# Redesigning a nanobody against a RelE/ParE family toxin

The target is a type II toxin-antitoxin system RelE/ParE family toxin from an Acidobacteriota bacterium. In such systems, a partner antitoxin normally holds the toxin in check. The binder is a nanobody, a single antibody domain that reaches its target mainly through three loops, CDR1, CDR2 and CDR3. Structures and outcomes alike are computed, not measured: each verdict on binding is a computer's judgement of how sound the modelled interface looks.

Target sequence: MARVIKRVAAKRDLTDHFVFLGENASVDVARRFLHACNVSFQALAQMPELGAQRSFRNHRFSSVRAWPVKGFERYLIFYSPLTDGVEILRVIHGARDIERLFHFH

Starting nanobody: QVQLAETGGGLVQPGGARTLSCAASESVSNFLEMGWYRQAPGKPRELVAEIAKRGRTYYGDSLKGRFTISRDNAANTVNLQMNNLAPEDTALYYCNAGLPRDGGINNYWGQGTQVTVSS

The two are predicted to dock like this:
């Protein structure tokens, strides 16, 4: 089975989104979000080229790709392909957080 | 389908103020999140302000203090009060709302209302 590796920042993102959704929608919606993320992570691990390649000023991030979470399309998964899977870098609310992602330095 | 309608755009002098309103075809108290985004020509769309169902507000980086978002349940609107407007605030302003539906969150956008700040 292809691997899914999550960075600490991505794990923190998932927790923050779970709390937001639980408080503002319901725990059921928050659980569905995490499930949708995991399903999306597995799909990306099987087919790492699914996401759109992102252009960054720092060329060291040229392999970073983005993919929307199914059913939660405002949330974007940022990841890099691995030889046998993917590394999940961030899970970002695309409207609120996109500028902060691109300011790594 | 949920429909969002923006009003309140137009021409404003620098230093002026303006209130944008977003009316929804469904109760504004039902949305997980509702807010305002803007896009100036040649620039990416950016968050202006957002209000969550439980009332917590979020603002774009340099906009807090000048812009205020509020929800008016009686009028069924989400409003953006903009103060001390400057030419860099010229943009097409969009209402956006997220509604939990069909196992996820459906997102809806208005058509946008133009705010133009000219000297």
């Amino acid at each position: 089975m292809a691997r899914v590796i999550k960075r600490v920042a991505a794990k923190r993102d998932l927790t923050d989104h779970f709390v937001f959704l639980g408080e503002n929608a319901s725990v059921d919606v928050a659980r569905r979000f995490l499930h949708a993320c995991n399903v999306s992570f597995q799909a990306l691990a099987q087919m790492p080229e699914l996401g759109a390649q992102r252009s960054f000023r720092n060329h060291r991030f040229s392999s970073v790709r983005a993919w929307p979470v199914k059913g939660f399309e405002r949330y974007l998964i940022f990841y890099s392909p691995l030889t046998d899977g993917v590394e999940i870098l961030r899970v970002i609310h695309g409207a609120r957080d996109i500028e902060r992602l691109f300011h790594f330095h | 389908q949920v429909q969002l309608a923006e009003t309140g755009g137009g021409l404003v002098q620098p230093g002026g103020a303006r209130t944008l309103s977003c009316a929804a075809s469904e109760s504004v108290s039902n949305f997980l999140e509702m807010g305002w985004y803007r896009q100036a020509p040649g620039k990416p769309r950016e968050l202006v302000a957002e209000i969550a169902k439980r009332g917590r507000t979020y603002y774009g980086d340099s906009l807090k203090g000048r812009f205020t978002i509020s929800r008016d349940n009686a009028a069924n609107t989400v409003n953006l009060q903009m103060n001390n407007l400057a030419p860099e605030d010229t943009a097409l302003y969009y209402c956006n709302a997220g509604l939990p539906r069909d196992g996820g969150i459906n997102n809806y956008w208005g058509q946008g209302t133009q705010v133009t700040v000219s000297s």

Residues are numbered sequentially along each chain, not by an antibody scheme.

In the starting model, CDR1 and CDR2 lie across a target helix carrying F20, L21, E23 and N24. L32 rests on F20, L21 and N24, A52 on F20, K53 on N24, and R54 on E23, with a backbone H-bond from R54 to N24. Deeper in, the binder's E33 and E50 form salt bridges with the target's R96, and E33 also H-bonds to H93. Y58 lies against R96, and framework Y37 against A95. CDR3 covers a target loop: I105 pairs backbone to backbone with G71 and packs on F72, while N96 and N107 H-bond to R74. One blemish is framework D61, which sits near the target's E99, a like charge.

This design is the first reference. Each trial alters the current reference, and a substitution is carried forward only if the reference changes.

## Trial 1: K53E and N107Q

K53E reverses a charge in CDR2, and N107Q lengthens a CDR3 amide. The pair is predicted to destabilize the complex by a large margin, so the reference stays. K53 had packed on the target's N24 and N107 had H-bonded to R74; with E53 and Q107, the model no longer settles on a reliable placement. Losing the lysine's positive charge near a helix that carries the acidic E23 may contribute, but the two changes cannot be separated.

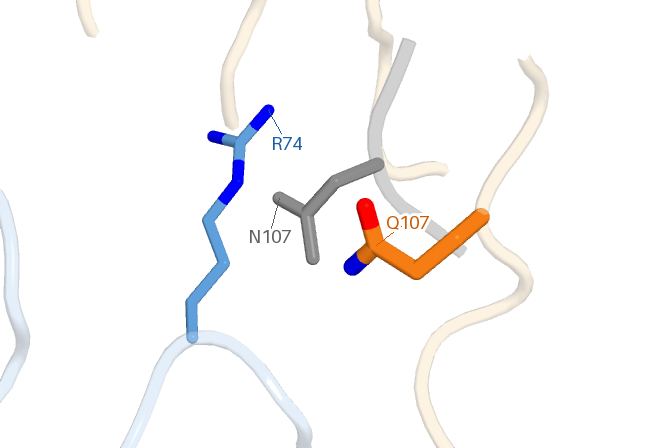
N107Q in CDR3, with the target's R74. Each close-up shows one of several predicted models, with close polar atoms joined by dashes; the discussion ignores those that don't recur across predictions.

## Trial 2: E33S and Y58I

E33S shortens a CDR1 acid to a small alcohol, and Y58I replaces a CDR2 aromatic with an aliphatic side chain. In silico, the double variant underperforms the reference badly and is dropped. E33 had bridged to the target's R96 and H-bonded to H93, while Y58 packed on R96. The variant has no dependable modelled pose. Serine carries no charge to pair with R96, a likely part of the loss, though Y58I may share the blame.

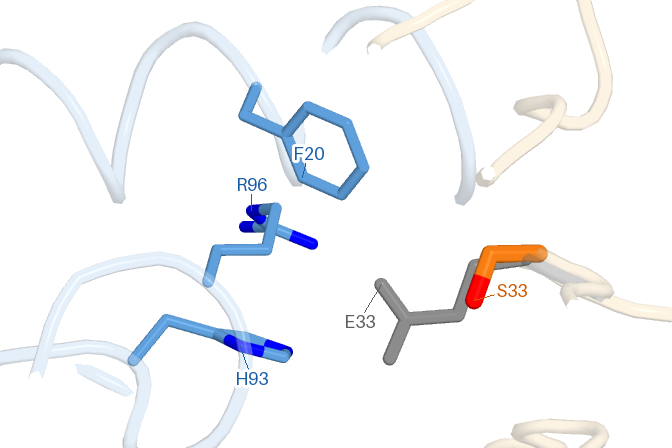
E33S laid onto the earlier design's pose, with the target's F20, H93 and R96.

## Trial 3: E50Y and I105Y

Here tyrosine enters twice, at E50 in CDR2 and at I105 in CDR3. The predicted effect is plainly negative, and the reference is kept. E50 had held a salt bridge with the target's R96; I105 had paired with G71 through its backbone and packed on F72. Neither contact can be read with confidence in the variant. Y50 cannot replace the lost negative charge, which may matter here, but I105Y changes at the same time.

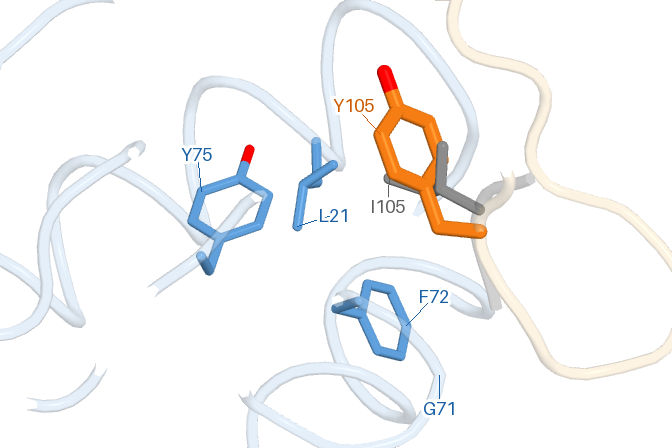
I105Y laid onto the earlier design's pose, with the target's L21, G71, F72 and Y75.

## Trial 4: G103F

G103F puts a large aromatic where CDR3 had no side chain. This variant is predicted to bind more tightly than the reference, and it becomes the new one. G103 had only slight contact with the target's R32 and F72, whereas F103 packs on G71. The likely gain is nonpolar surface, buried against a part of the loop that glycine could not cover.

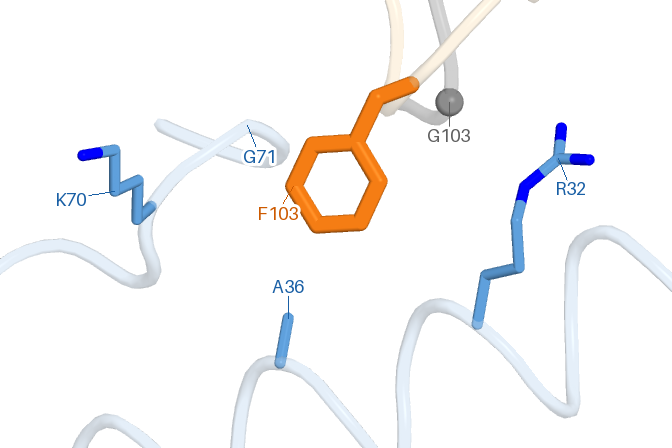
G103F in CDR3, with the target's R32, A36, K70 and G71.

## Trial 5: A52Q and F103Y

A52Q enlarges a small CDR2 residue, and F103Y adds a hydroxyl to the new phenylalanine. Together they are predicted to bind more weakly, so A52 and F103 remain. Q52 still packs on the target's F20, but Y103 has only a light touch on G71 and F72, where F103 had packed on G71. Nearby, K53 loses a backbone H-bond to N24 and Y58 its packing on F20. The added polarity may suit these spots poorly; which substitution does the harm is open.

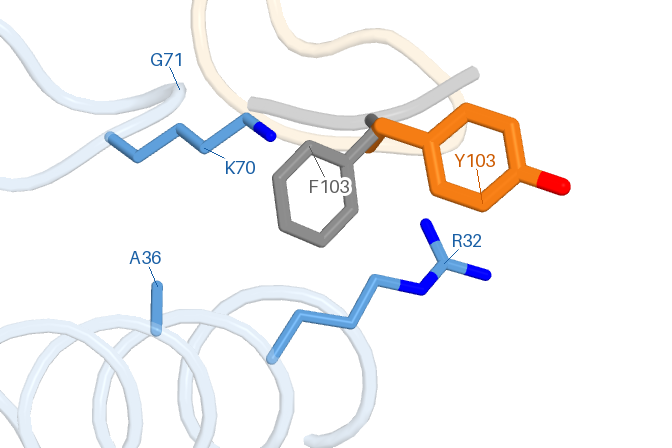
F103Y in CDR3, with the target's R32, A36, K70 and G71.

## Trial 6: Y58M

Y58M, alone this time, trades the CDR2 tyrosine for a flexible, nonaromatic side chain. It is predicted to destabilize the complex, and Y58 stays. In the reference, Y58 packs on the target's F20 and R96; M58 makes no lasting contact with the target. R56 newly packs on F20, evidently without making up the difference. An aromatic ring is probably better suited to lying against both phenylalanine and arginine.

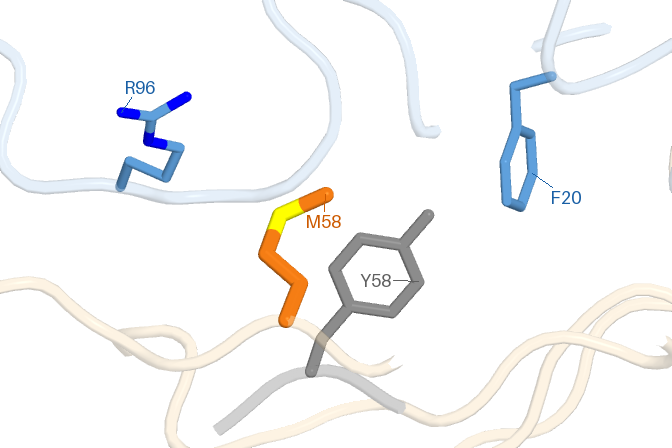
Y58M in CDR2, with the target's F20 and R96.

## Trial 7: P100L and N107D

Both changes fall in CDR3: P100L swaps a rigid residue for a flexible one, and N107D introduces a negative charge. The predicted effect is strongly negative, and neither is kept. P100 had grazed the target's A25 and V29, and N107 had packed on R74. The variant's pose is too uncertain to read. An acid near R74 looks reasonable on charge alone, so the contacts leave this result unexplained.

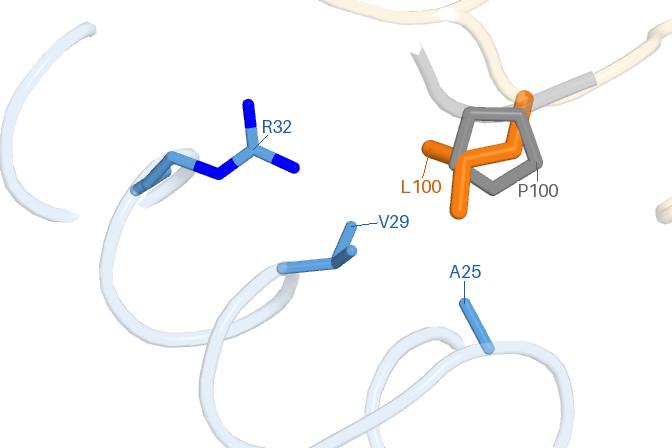
P100L in CDR3, with the target's A25, V29 and R32.

## Trial 8: E33W and N107Y

E33W and N107Y place bulky aromatics in CDR1 and CDR3. The variant falls far short of the reference in silico and is set aside. E33 had formed a salt bridge with the target's R96, and N107 had packed on R74; now no trustworthy arrangement emerges. As with serine in trial 2, W33 removes the charge that answered R96, a plausible cause, though N107Y clouds the reading.

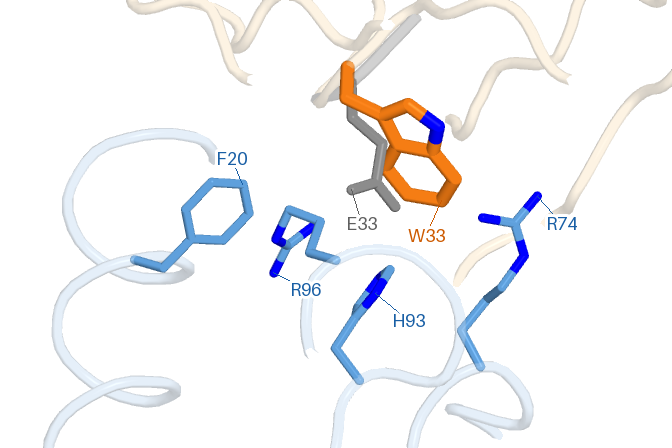
E33W laid onto the earlier design's pose, with the target's F20, R74, H93 and R96.

## Trial 9: G104E

G104E adds a long, negatively charged side chain beside F103 in CDR3. It is predicted to bind much more weakly, and G104 is retained. The glycine had only brushed the target's G71 and F72, so little direct contact was at stake, yet the variant yields no reliable pose. With a single substitution the cause is clearly located, but the contacts do not show how it acts.

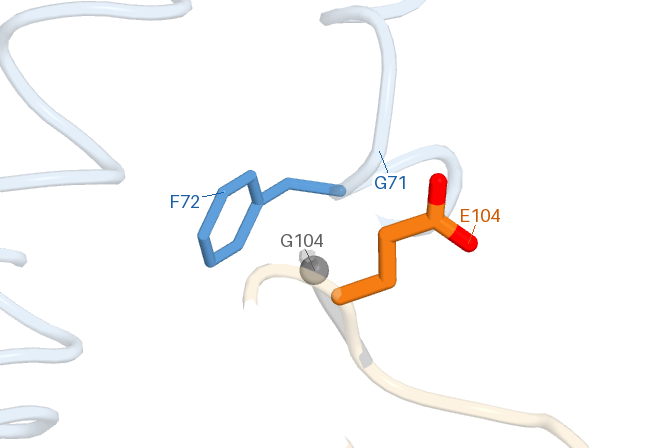
G104E in CDR3, with the target's G71 and F72.

## Trial 10: E33W and R54G

E33W returns, now joined by R54G, which strips a CDR2 side chain back to hydrogen. The complex is predicted to be greatly destabilized, and the reference stands. E33 had bridged to the target's R96; R54 had packed on E23 and N24 and made a backbone H-bond to N24. None of this can be traced in the variant. Loss of the E33 charge is again a reasonable suspect, but R54G also removes a packing side chain.

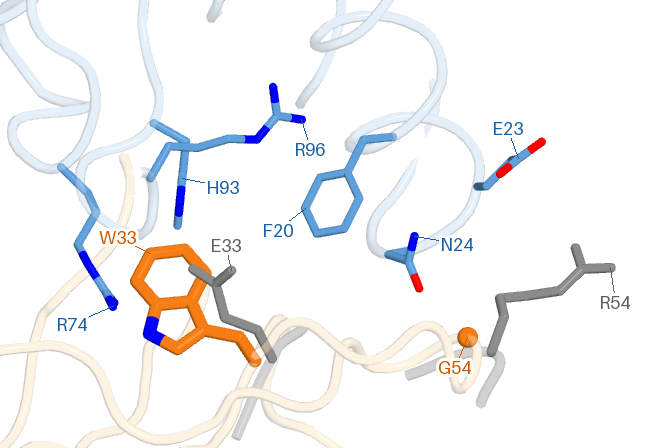
E33W and R54G, with the target's F20, E23, N24, R74, H93 and R96.

## Trial 11: A52D

A52D tests an acidic side chain alone at the CDR2 alanine. It underperforms the reference in silico, so A52 stays. D52 still packs on the target's F20, and P100 gains packing on A25. Around it, however, K53 and R54 both lose backbone H-bonds to N24, and Y58 no longer packs on F20. A charge set against nonpolar F20 is a likely irritant.

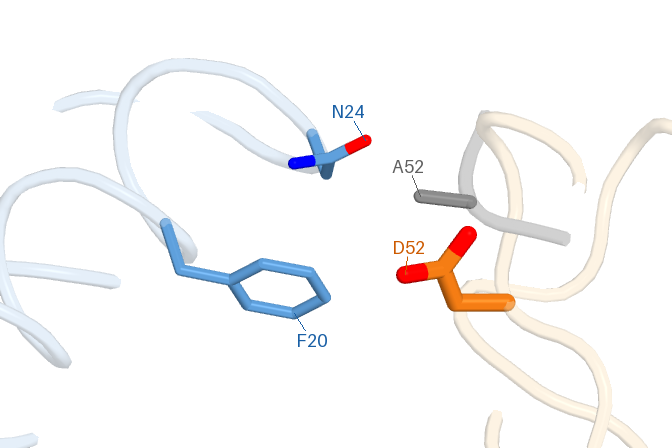
A52D in CDR2, with the target's F20 and N24.

## Trial 12: K53T

K53T shortens the CDR2 lysine and removes its charge, with nothing else altered. The predicted effect is negative, and large; K53 is kept. Oddly, T53 retains the packing on the target's N24 and the backbone H-bond to it, and its side chain adds an H-bond to N24's backbone. The only listed loss is L32's packing on A25. These contacts do not account for so large a drop.

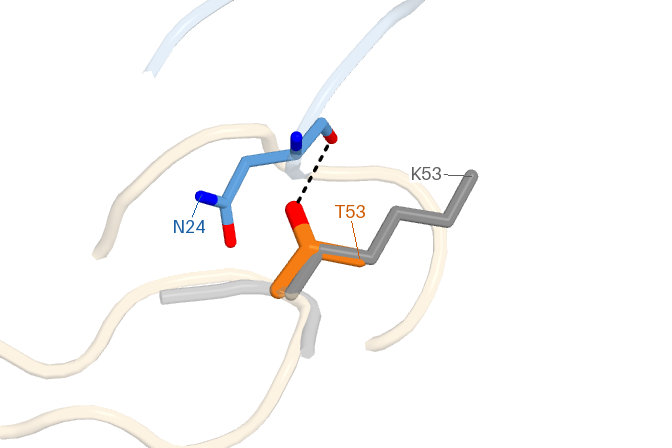
K53T in CDR2, with the target's N24.

## Trial 13: Y58S and I105V

Y58S reduces the CDR2 tyrosine to a small polar residue, while I105V trims one carbon from CDR3. The pair is predicted to bind far more weakly and is not adopted. Y58 had packed on the target's F20 and R96; I105 had packed on F72 and paired with G71's backbone. The variant gives no firm pose. Serine, like methionine in trial 6, offers no aromatic face, which may explain part of the loss; the share due to I105V is unknown.

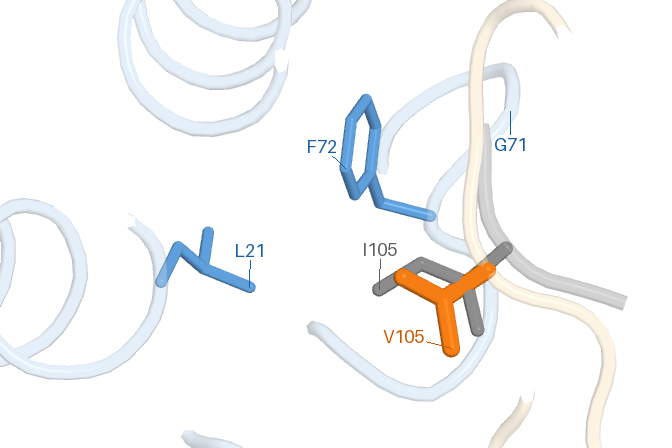
I105V in CDR3, with the target's L21, G71 and F72.

## Trial 14: Y58W and N107I

Y58W exchanges one CDR2 aromatic for a larger one, and N107I makes a polar CDR3 position greasy. This combination is predicted to stabilize the complex, so both substitutions enter the reference. W58 packs on the target's F20, though not on R96 as Y58 did, and I107 still packs on R74. L32 loses its packing on A25. Tryptophan's broad nonpolar surface may help against F20, but the gain belongs to the pair.

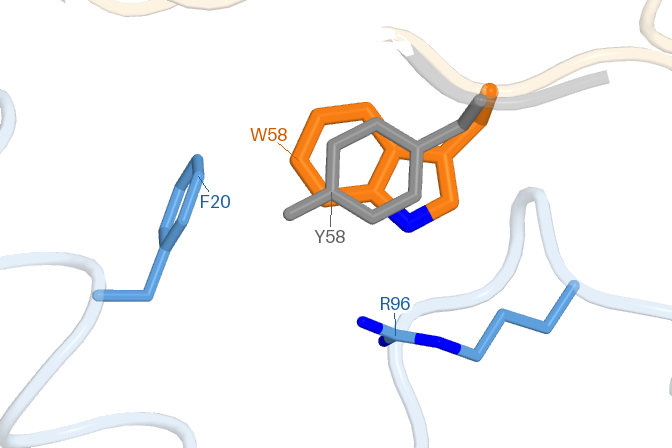
Y58W in CDR2, with the target's F20 and R96.

## Trial 15: L32V and R54M

L32V trims a CDR1 side chain, and R54M replaces a charged CDR2 residue with a nonpolar one. The double variant outperforms the reference in silico, and both changes are carried forward. V32 packs on the target's F20, N24 and A25, giving up L21. M54 keeps the backbone H-bond to N24 and the packing on it, but leaves E23. Compact nonpolar side chains seem to suit this stretch of helix, though neither substitution can claim the gain alone.

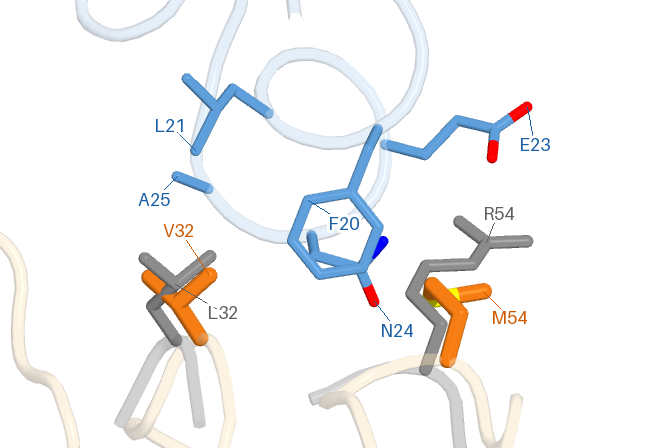
L32V and R54M, with the target's F20, L21, E23, N24 and A25.

## Trial 16: I105L

I105L reshapes the CDR3 isoleucine without changing its size or greasiness much. Predicted binding is essentially unchanged, and the reference keeps I105. L105 preserves the backbone pairing with the target's G71 and the packing on F72, losing only I105's contact with V29. The similar nonpolar character probably explains the even result.

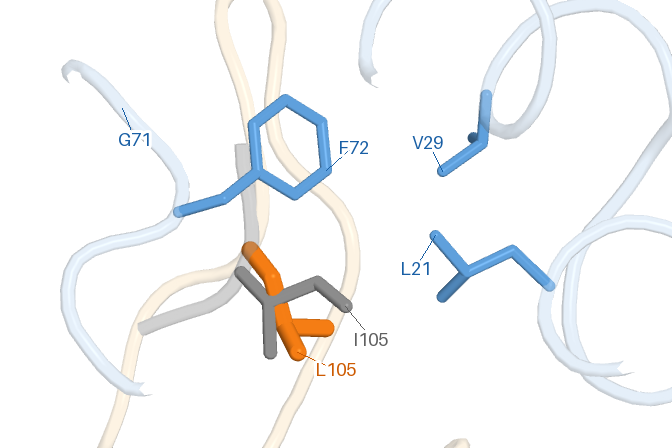
I105L in CDR3, with the target's L21, V29, G71 and F72.

## Trial 17: A52S and I105P

A52S adds a small hydroxyl in CDR2, and I105P puts a rigid ring into CDR3. The complex is predicted to be heavily destabilized, and both are dropped. S52 keeps packing on the target's F20 and gains an H-bond to N24, but P105 holds no stable contact, and the whole pose shifts. New contacts appear from P100 to V29, D102 to R32 and N106 to G71's backbone, while V32 leaves N24. Proline's limited capacity for backbone H-bonds may be what costs the G71 pairing.

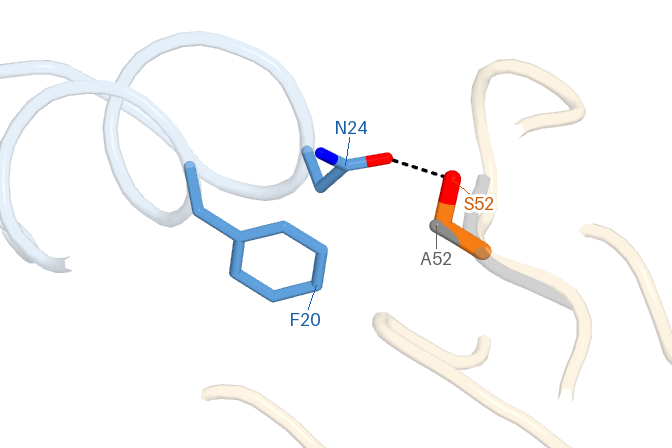
A52S in CDR2, with the target's F20 and N24.

## Trial 18: E50D and N96I

E50D shortens a CDR2 acid by one carbon, and N96I replaces a CDR3 amide with a hydrocarbon. The variant is predicted to bind much more weakly, leaving the reference in place. E50 had bridged to both R74 and R96 of the target; D50 reaches only R74. N96 had H-bonded to R74, which I96 merely grazes, and E33 also loses its packing there. Less polar pairing with the arginines is the probable cause, from either change or both.

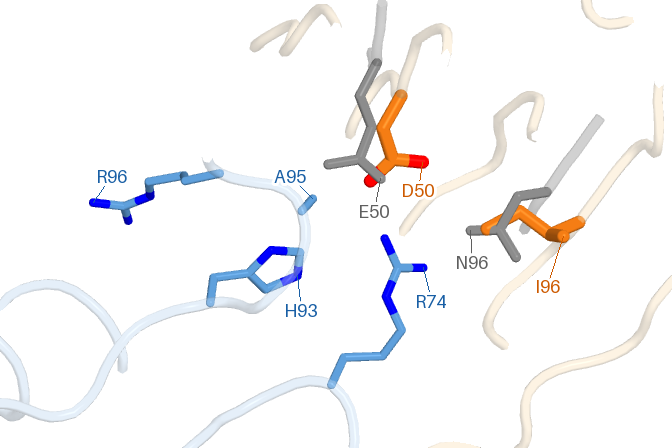
E50D and N96I, with the target's R74, H93, A95 and R96.

## Trial 19: G104R

G104R gives the CDR3 glycine a long, positively charged side chain. It comes out roughly level with the reference in predicted binding, so G104 stays. R104 packs on the target's G71, which glycine only skimmed, and P100 gains packing on A25. Against that, framework D61 loses its salt bridge with R100. These gains and losses may roughly cancel.

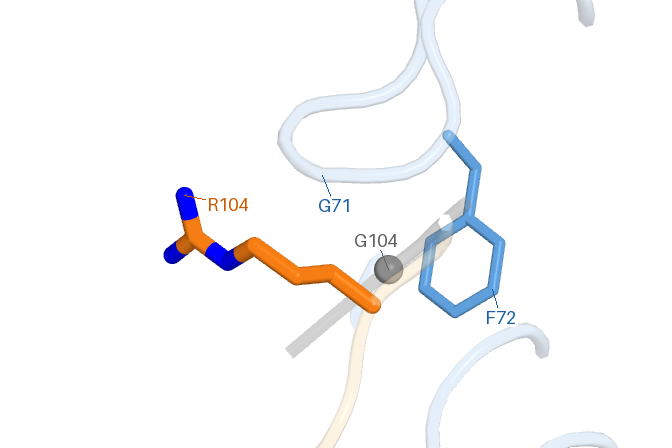
G104R in CDR3, with the target's G71 and F72.

## The final design

The best design is the reference set in trial 15, carrying L32V, R54M, Y58W, G103F and N107I. It is predicted to bind far more tightly than the start, with moderate confidence in its modelled interface.

Final nanobody: QVQLAETGGGLVQPGGARTLSCAASESVSNFVEMGWYRQAPGKPRELVAEIAKMGRTWYGDSLKGRFTISRDNAANTVNLQMNNLAPEDTALYYCNAGLPRDFGINIYWGQGTQVTVSS

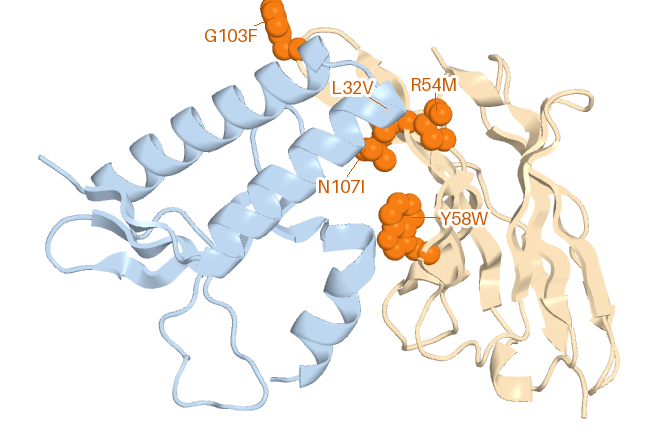
The whole final complex, with the target pale blue, the binder pale orange, and the side chains that differ from the start as orange spheres.

## What this target wants from a binder

The predictions favor acids facing the target's arginines. E33 and E50 both bridge to R74 and R96 in the final model, and every replacement tried at either position did worse, though always alongside a second change. N96, which H-bonds to R74, also looks worth keeping, on the evidence of one paired trial.

Against the helix bearing F20 and N24, they favor snug, mostly nonpolar contact. Position 58 seems to want an aromatic: methionine alone did worse, and tryptophan arrived in a winning pair. A52 is best left small and uncharged; aspartate alone hurt, and glutamine and serine appeared only in losing pairs. V32 and M54 work well together. K53 should stay, since threonine alone was costly, even if the contacts do not say why.

Over the G71 and F72 loop, F103 is the clearest single gain, while tyrosine there came only in a losing pair. Position 105 accepts isoleucine or leucine; tyrosine, valine and proline all featured in losing pairs. G104 tolerates arginine but not glutamate. At 107, isoleucine came with a gain, whereas glutamine, aspartate and tyrosine came with losses, each time with a partner change that blurs the lesson.

In short, the predictions favor keeping the acids at the arginines, placing aromatics at 58 and 103, and avoiding both charge at 52 and the loss of lysine at 53.